# Fitting a minibinder to ribosomal protein bL9

The surface this binder covered was a patch of beta strands, bordered by loops and the edges of helices. It belonged to large ribosomal subunit protein bL9 from Bacillota, and a 76-residue minibinder lay against it with two helices.

The target sequence: MKVVLLQDVKGKGKKDEIVSVSDGYARNYLFPRKLAAEADAKILNDIKNKEAAKARRIELEKQAARETAEKLQSLLVKITIQSGADGKLYGSVGTKDIAEALAAQHGVEIDKRKIVLDSPIKAYGTYTVDVKLYPEISGKLNVLVCG

The starting binder: HKLSKKERKRLRRMKKVLRKIMQIFIKEDQKVQRMIKRTRRRGGGSRRGKRRIRALQKIHRKLIRRILKLQDLIMQ

Predicted structure:
């Protein structure tokens, strides 16, 4: 008989796994102890459909992240800030500044926590920063800091 | 005057080339910024160090003007 485990069962499987066991083991041990429930054809099909829907959602999220990454590499975010004669800024440019400028200039909304910046930018120049869009998917964003 | 399909395709290809050129200038400016940082660490407060930093900043400004001009062309 096929059963769905309601919790981890040592030697049989993990919670939410479907396993084949003897009818007697299921009826006399697993079911009375609330360790498993019978997985009839409807339940098996429902689990299969949930796993397929989850996989589809993940792939759609990954594709959206790849499209955003492609868009970002074609953009330039310009941040105007004052500096001294040597090009050192009177202040600094952080991930908040980059995120706000990206939204204002290009209409792209990115959480500032997803922008990778080791330290605040303290000099004029062009910078390429990584943007964490999805696990294992990063975009690259070009930032110009000038006067 | 409205652009034909052929003209729009040519414009997209031209903008792709302009973006590639802009990325080259961005990488060159990042190289210039690394040179400025190195010079500051090696006694950038000296007369020779300050003169070198100013020369590098002049190159930086030229690169920035080129980058901004390309960005304007791409966004048209």
């Amino acid at each position: 008989m096929k059963v769905v485990l309601l919790q981890d069962v040592k030697g049989k499987g993990k919670k939410d796994e479907i396993v084949s066991v003897s009818d007697g083991y299921a009826r006399n041990y697993l079911f009375p102890r609330k360790l498993a429930a019978e997985a009839d054809a409807k339940i098996l099909n429902d689990i299969k459909n949930k796993e397929a829907a989850k996989a589809r959602r993940i792939e759609l999220e990954k594709q959206a992240a790849r499209e955003t990454a492609e868009k970002l590499q074609s953009l330039l975010v310009k941040i105007t800030i004052q500096s001294g004669a040597d090009g050192k800024l009177y202040g600094s440019v952080g991930t908040k500044d980059i995120a706000e400028a990206l939204a204002a200039q290009h209409g792209v909304e990115i959480d500032k926590r997803k922008i990778v910046l080791d330290s605040p930018i303290k000099a004029y120049g062009t910078y390429t920063v990584d943007v964490k869009l999805y696990p294992e998917i990063s975009g690259k964003l070009n930032v110009l800091v000038c006067g | 005057h409205k652009l034909s399909k052929k003209e729009r395709k040519r414009l997209r290809r031209m903008k792709k080339v302009l973006r590639k050129i802009m990325q080259i200038f961005i990488k060159e400016d990042q190289k210039v910024q690394r040179m400025i940082k190195r010079t500051r660490r090696r006694g950038g407060g000296s007369r020779r160090g300050k003169r070198r930093i100013r020369a590098l900043q002049k190159i930086h400004r030229k690169l920035i003007r080129r980058i901004l001009k390309l960005q304007d062309l791409i966004m048209q």

All the structures and binding effects here came from computer prediction, not from experiments. Each round made one mutation in the template, meaning the best design up to that point.

## Round 1: I53R

Binder Ile53, in the second helix, had no steady contact with the target. The predicted verdict on I53R was a large improvement in binding, and the variant became the template.

Arg53 made no lasting contact either. Elsewhere, binder Gln33 and Gln71 gained hydrogen bonds to the backbones of target Thr126 and Leu76, respectively, and binder Ile64 settled against target Tyr124. Trading a hydrophobic side chain for a charged one may have helped indirectly, by changing how the helices sat.

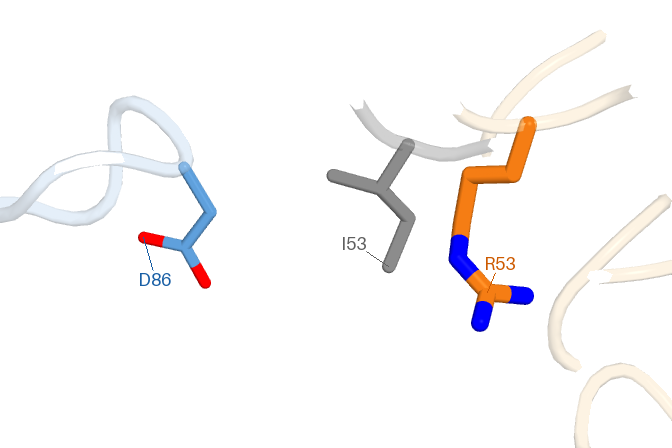
I53R near target Asp86, with the old side chain gray, the new one orange and the target blue. Each close-up shows one of several predicted models, with close polar atoms joined by dashes; the text follows the consensus of the predictions, so the two can differ.

## Round 2: Q57Y

One turn along, binder Gln57 also lacked a regular partner on the target. Against the template, Q57Y was predicted to leave a far poorer binder, and it was dropped.

Tyr57 lay against target Asp86 and hydrogen-bonded to its backbone, as did binder Arg40. But binder Met22, Ile26 and Ile64 lost their packing against target Leu76, Thr126 and Tyr124, respectively. Engaging the loop may have cost a better fit elsewhere.

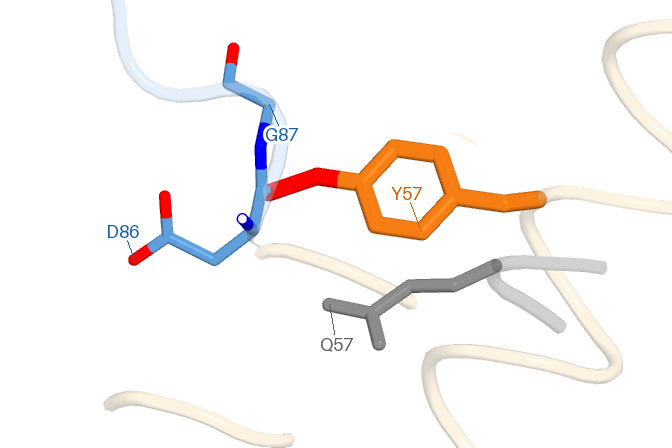
Q57Y beside target Asp86 and Gly87.

## Round 3: H60Y

Binder His60, in the second helix, hydrogen-bonded to the backbone of target Tyr124. By the model's reckoning, H60Y made a much weaker binder, so the template stayed.

The variant could not be placed reliably on the target, leaving no new contacts to interpret. Tyrosine was perhaps too long for a position so near the target's backbone.

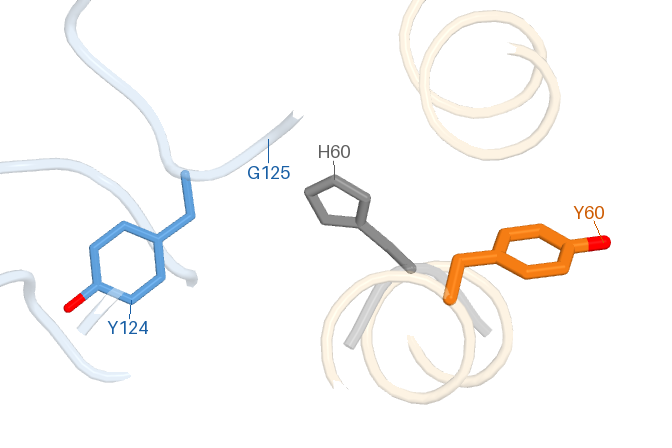
H60Y overlaid on the template's pose, with target Tyr124 and Gly125.

## Round 4: R8K

Binder Arg8, early in the first helix, lay away from the interface. When R8K was evaluated, it neither helped nor hurt predicted binding, and it was not kept.

Lys8 also stayed clear of the target. Keeping the positive charge at a remote position probably disturbed little.

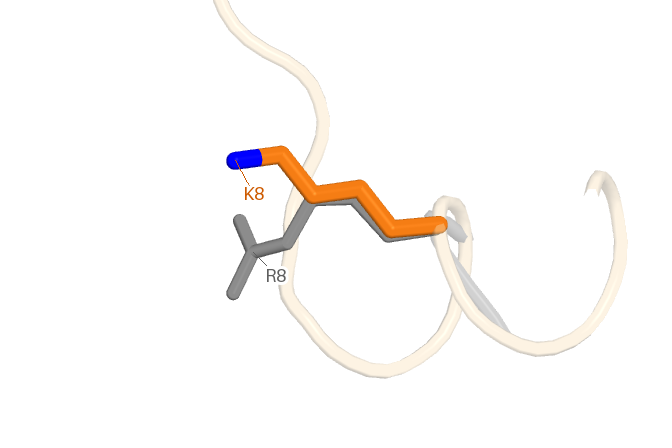
R8K, with no target residue near enough to draw.

## Round 5: Q30Y

Binder Gln30, in the first helix, hydrogen-bonded to target Thr128 on a strand. In modelled binding, Q30Y badly underperformed the template and was discarded.

No dependable bound arrangement emerged. A rigid aromatic ring probably could not reproduce the way flexible glutamine met the small, polar threonine.

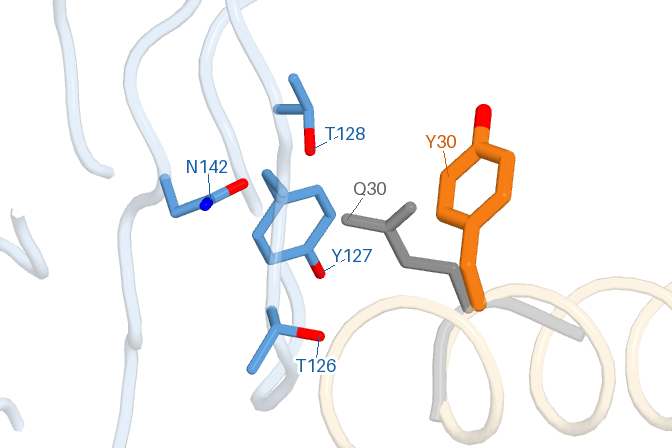
Q30Y overlaid on the template's pose, with target Thr126, Tyr127, Thr128 and Asn142.

## Round 6: Q71A

Binder Gln71, late in the second helix, rested against target Leu76 and hydrogen-bonded to its backbone. Taken alone, Q71A was expected to bind far less tightly than the template, so glutamine stayed.

The prediction left the binder's position uncertain. Alanine's lone methyl group was presumably too short to reach the leucine and support this end of the helix.

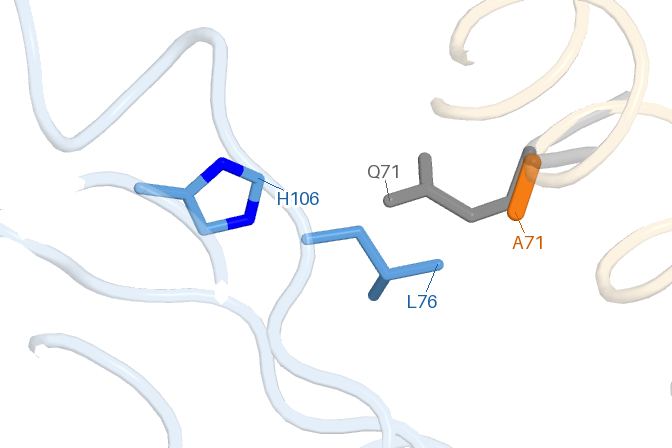
Q71A overlaid on the template's pose, with target Leu76 and His106.

## Round 7: R40F

Binder Arg40, in the first helix, had bonded to the backbone of target Asp86 in the starting design, but had no steady contact in this template. The computed verdict on R40F was much worse binding, and it was rejected.

Phe40 found no stable partner. Meanwhile, target Thr126 lost its packing with binder Ile26 and its backbone hydrogen bonds with binder Asp29 and Gln33. The harm seemed to arise at that strand, though the contacts did not reveal how it spread there.

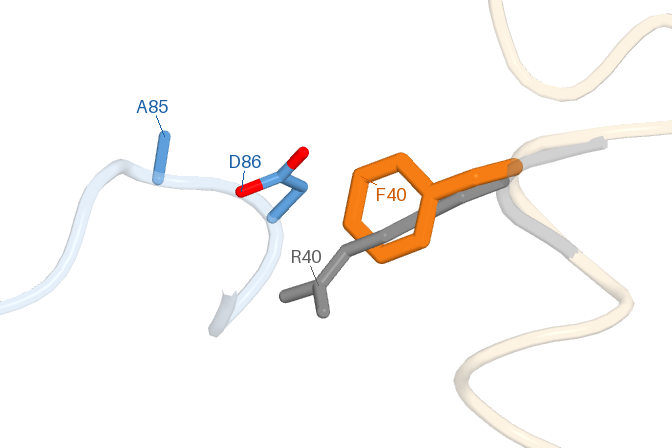
R40F near target Ala85 and Asp86, with the template overlaid on the variant's pose.

## Round 8: H60Q

Binder His60 still held its hydrogen bond to the backbone of target Tyr124. Against the template, H60Q was predicted to give a better binder, and it was carried forward alongside I53R.

Gln60 kept that bond, while binder Arg19 and Gln57 gained hydrogen bonds to the backbones of target Ser74 and Asp86, respectively. In exchange, binder Gln23 and Gln71 lost their bonds to target Asn142 and Leu76, and binder Ile64 left target Tyr124.

Slim, flexible glutamine may have satisfied the backbone more comfortably than histidine or the bulkier tyrosine. The exchange also suggested that packing mattered more than hydrogen bonding at binder Gln71.

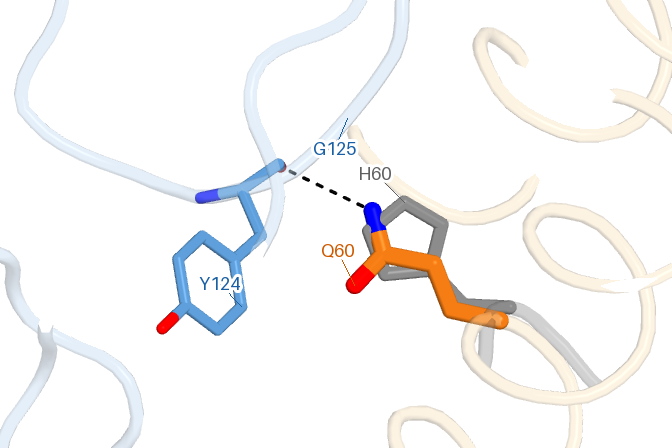
H60Q beside target Tyr124 and Gly125.

## Round 9: M75L

Binder Met75, at the end of the second helix, only grazed target His106. By the model's reckoning, M75L bound about as well as the template, which was retained.

Leu75 had no persistent contact, so the methionine's glancing touch had probably contributed little.

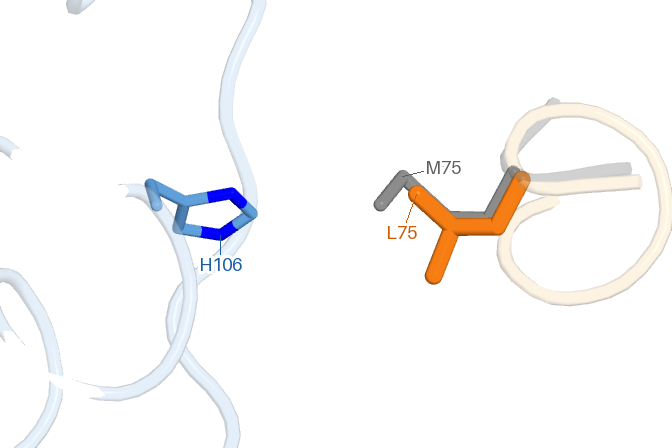
M75L near target His106.

## Round 10: Q23M

Binder Gln23, in the first helix, now merely brushed target Gln73 and Asn142. On evaluation, Q23M made no real difference to computed binding and was not adopted.

Met23 leaned against target Asn142. The position appeared to accept either a polar or a nonpolar side chain of similar length.

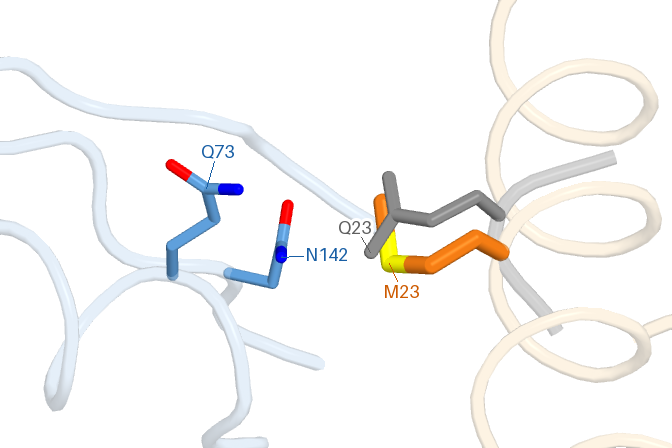
Q23M beside target Gln73 and Asn142.

## Round 11: M22Y

Next door, binder Met22 packed against target Leu76. The predicted binding of M22Y fell short of the template's, and methionine stayed.

Tyr22 only skimmed target Leu75, Leu76 and Asn142. Binder Arg19 lost its hold on target Ser74, and binder Ile26 left target Asn142, although binder Asp29 and Gln33 gained packing along the strand. Pliable, nonpolar methionine likely fitted the leucine better than a flat ring could.

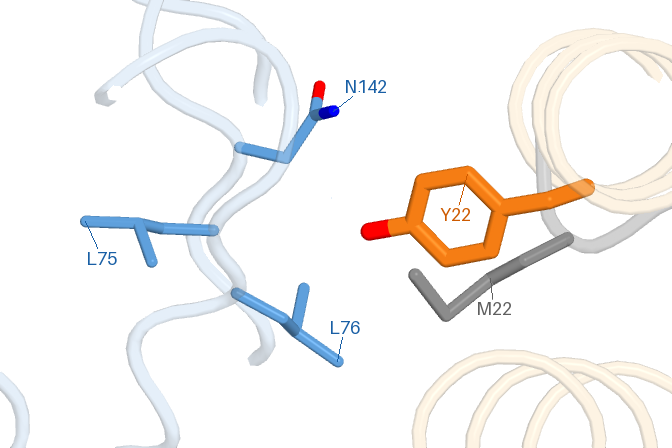
M22Y with target Leu75, Leu76 and Asn142.

## Round 12: D29L

Binder Asp29, in the first helix, sat against target Gly125 and hydrogen-bonded to both the backbone and side chain of target Thr126. On its own, D29L was expected to loosen binding greatly relative to the template, and it was set aside.

Leu29 touched target Thr126, but its hydrocarbon side chain could form no hydrogen bonds. Binder Arg19 also lost its bond to target Ser74. Binder Gln23 and Gln71 regained their earlier bonds, which apparently could not make up for the missing carboxylate.

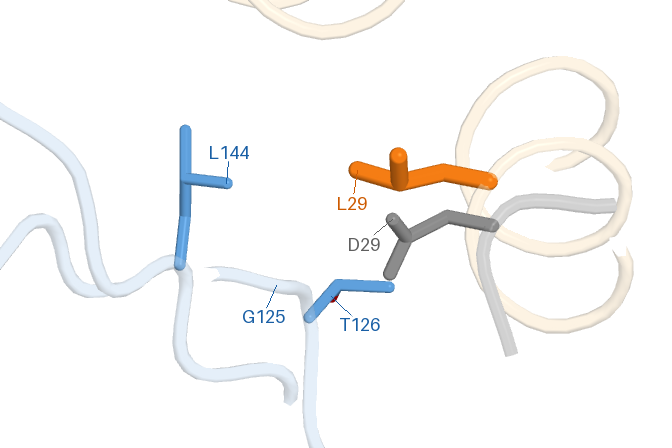
D29L with target Gly125, Thr126 and Leu144.

## Round 13: K50R

Binder Lys50, in the second helix, did not engage the target. The modelled verdict on K50R was steady binding, and the template stood.

Arg50 remained out of reach too, which probably explained why this exchange of positive side chains mattered so little.

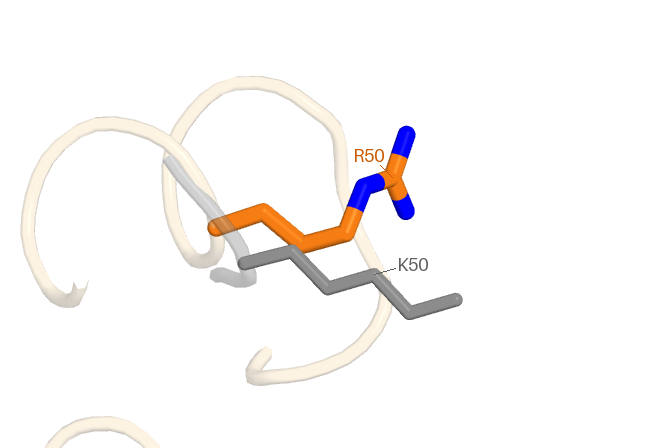
K50R, with no target residue close enough to show.

## Round 14: Q33Y

Binder Gln33, in the first helix, hydrogen-bonded to the backbone of target Thr126, and both bonded to and rested against target Tyr127. Against the template, Q33Y was predicted to leave a much poorer binder, and it went no further.

Tyr33 kept the packing but lost the hydrogen bonds, and binder Gln60 let go of the backbone of target Tyr124. Despite some gains elsewhere, aromatic contact seemed a poor substitute for these polar links.

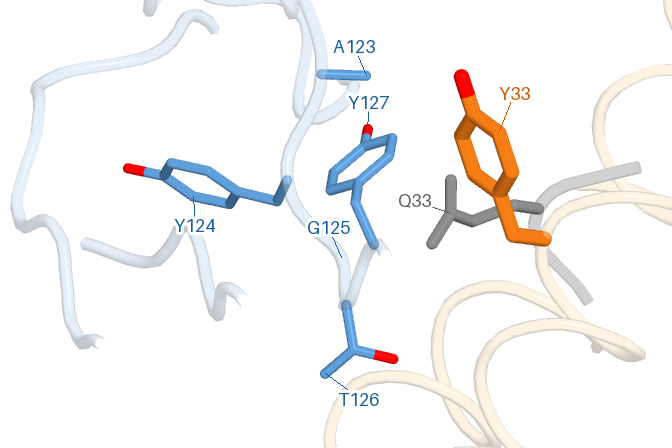
Q33Y with target residues Ala123 through Tyr127.

## Round 15: D29H

Binder Asp29 still lay against target Gly125 and bonded to target Thr126. By the model's reckoning, D29H was a far weaker binder than the template, so aspartate remained.

The variant had no trustworthy placement on the target. Histidine could in principle hydrogen-bond, so together with the leucine result, this suggested a need for aspartate's compact shape, its negative charge, or both.

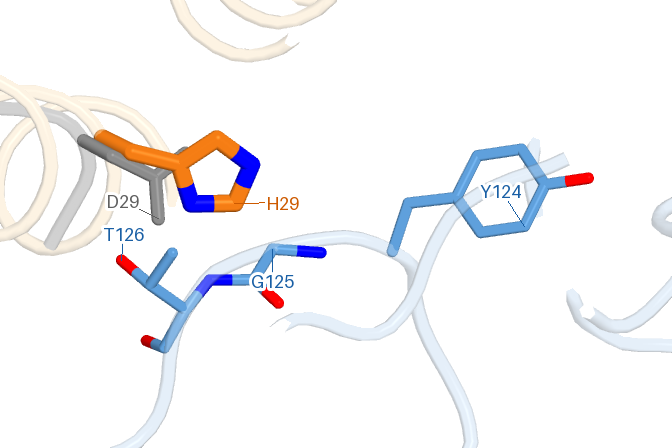
D29H overlaid on the template's pose, with target Tyr124, Gly125 and Thr126.

## Round 16: R40W

In this template, binder Arg40 again hydrogen-bonded to the backbone of target Asp86. When evaluated, R40W neither raised nor lowered predicted binding appreciably, and it was not taken up.

Trp40 made no steady contact, suggesting that the arginine's bond was dispensable. The contacts did not explain why tryptophan was tolerated when phenylalanine was not, though the two were tried in different templates.

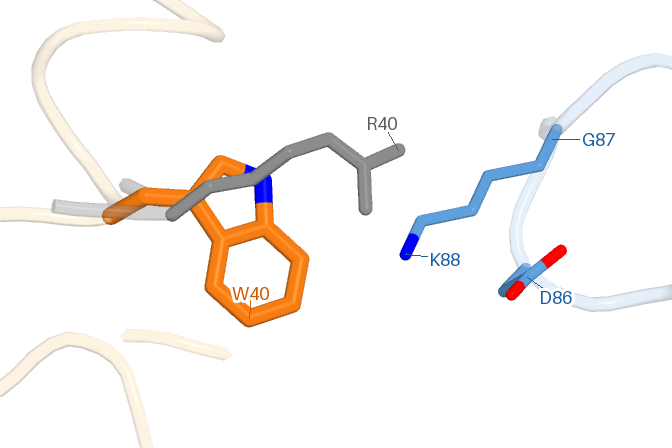
R40W near target Asp86, Gly87 and Lys88.

## The design with I53R and H60Q

The best design overall carried I53R and H60Q. It was predicted to bind far better than the starting binder, with a confidently modelled interface.

Its sequence: HKLSKKERKRLRRMKKVLRKIMQIFIKEDQKVQRMIKRTRRRGGGSRRGKRRRRALQKIQRKLIRRILKLQDLIMQ

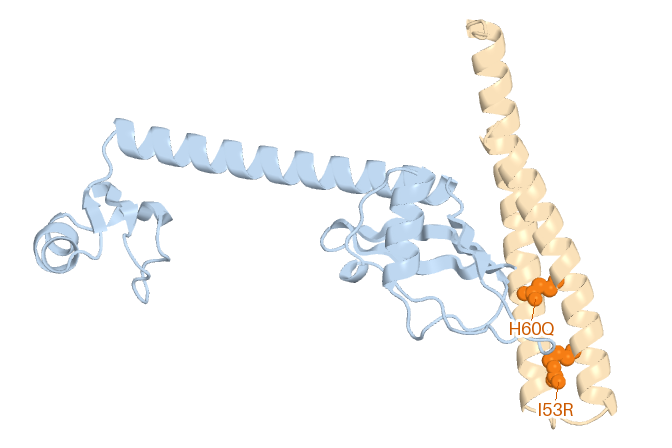
The whole final complex, with the target pale blue, the binder pale orange, and the I53R and H60Q side chains as orange spheres.

## What this target wanted

The predictions favored compact or flexible polar side chains facing target Tyr124 through Thr128, where backbone and hydroxyl groups offered hydrogen bonds. Binder Asp29, Gln30, Gln33 and Gln60 filled that role. Tyrosine in place of any of those glutamines, or leucine or histidine in place of the aspartate, was strongly disfavored.

Beside that polar stretch, the predictions favored flexible Met22 over tyrosine and long Gln71 over alanine, where the binder met target Leu76. Binder Arg19 met target Ser74, binder Ile26 covered target Thr126 and Asn142, and binder Ile64 and Leu68 covered target Leu144, though none of these was varied.

Toward the target's Asp86 loop, the predictions preferred binder Arg53 to isoleucine and disfavored binder Tyr57 and Phe40. The mutations tried at binder positions 8, 23, 50 and 75 changed little. Above all, the predictions favored preserving the fit along the strand over adding bulk to gain a contact.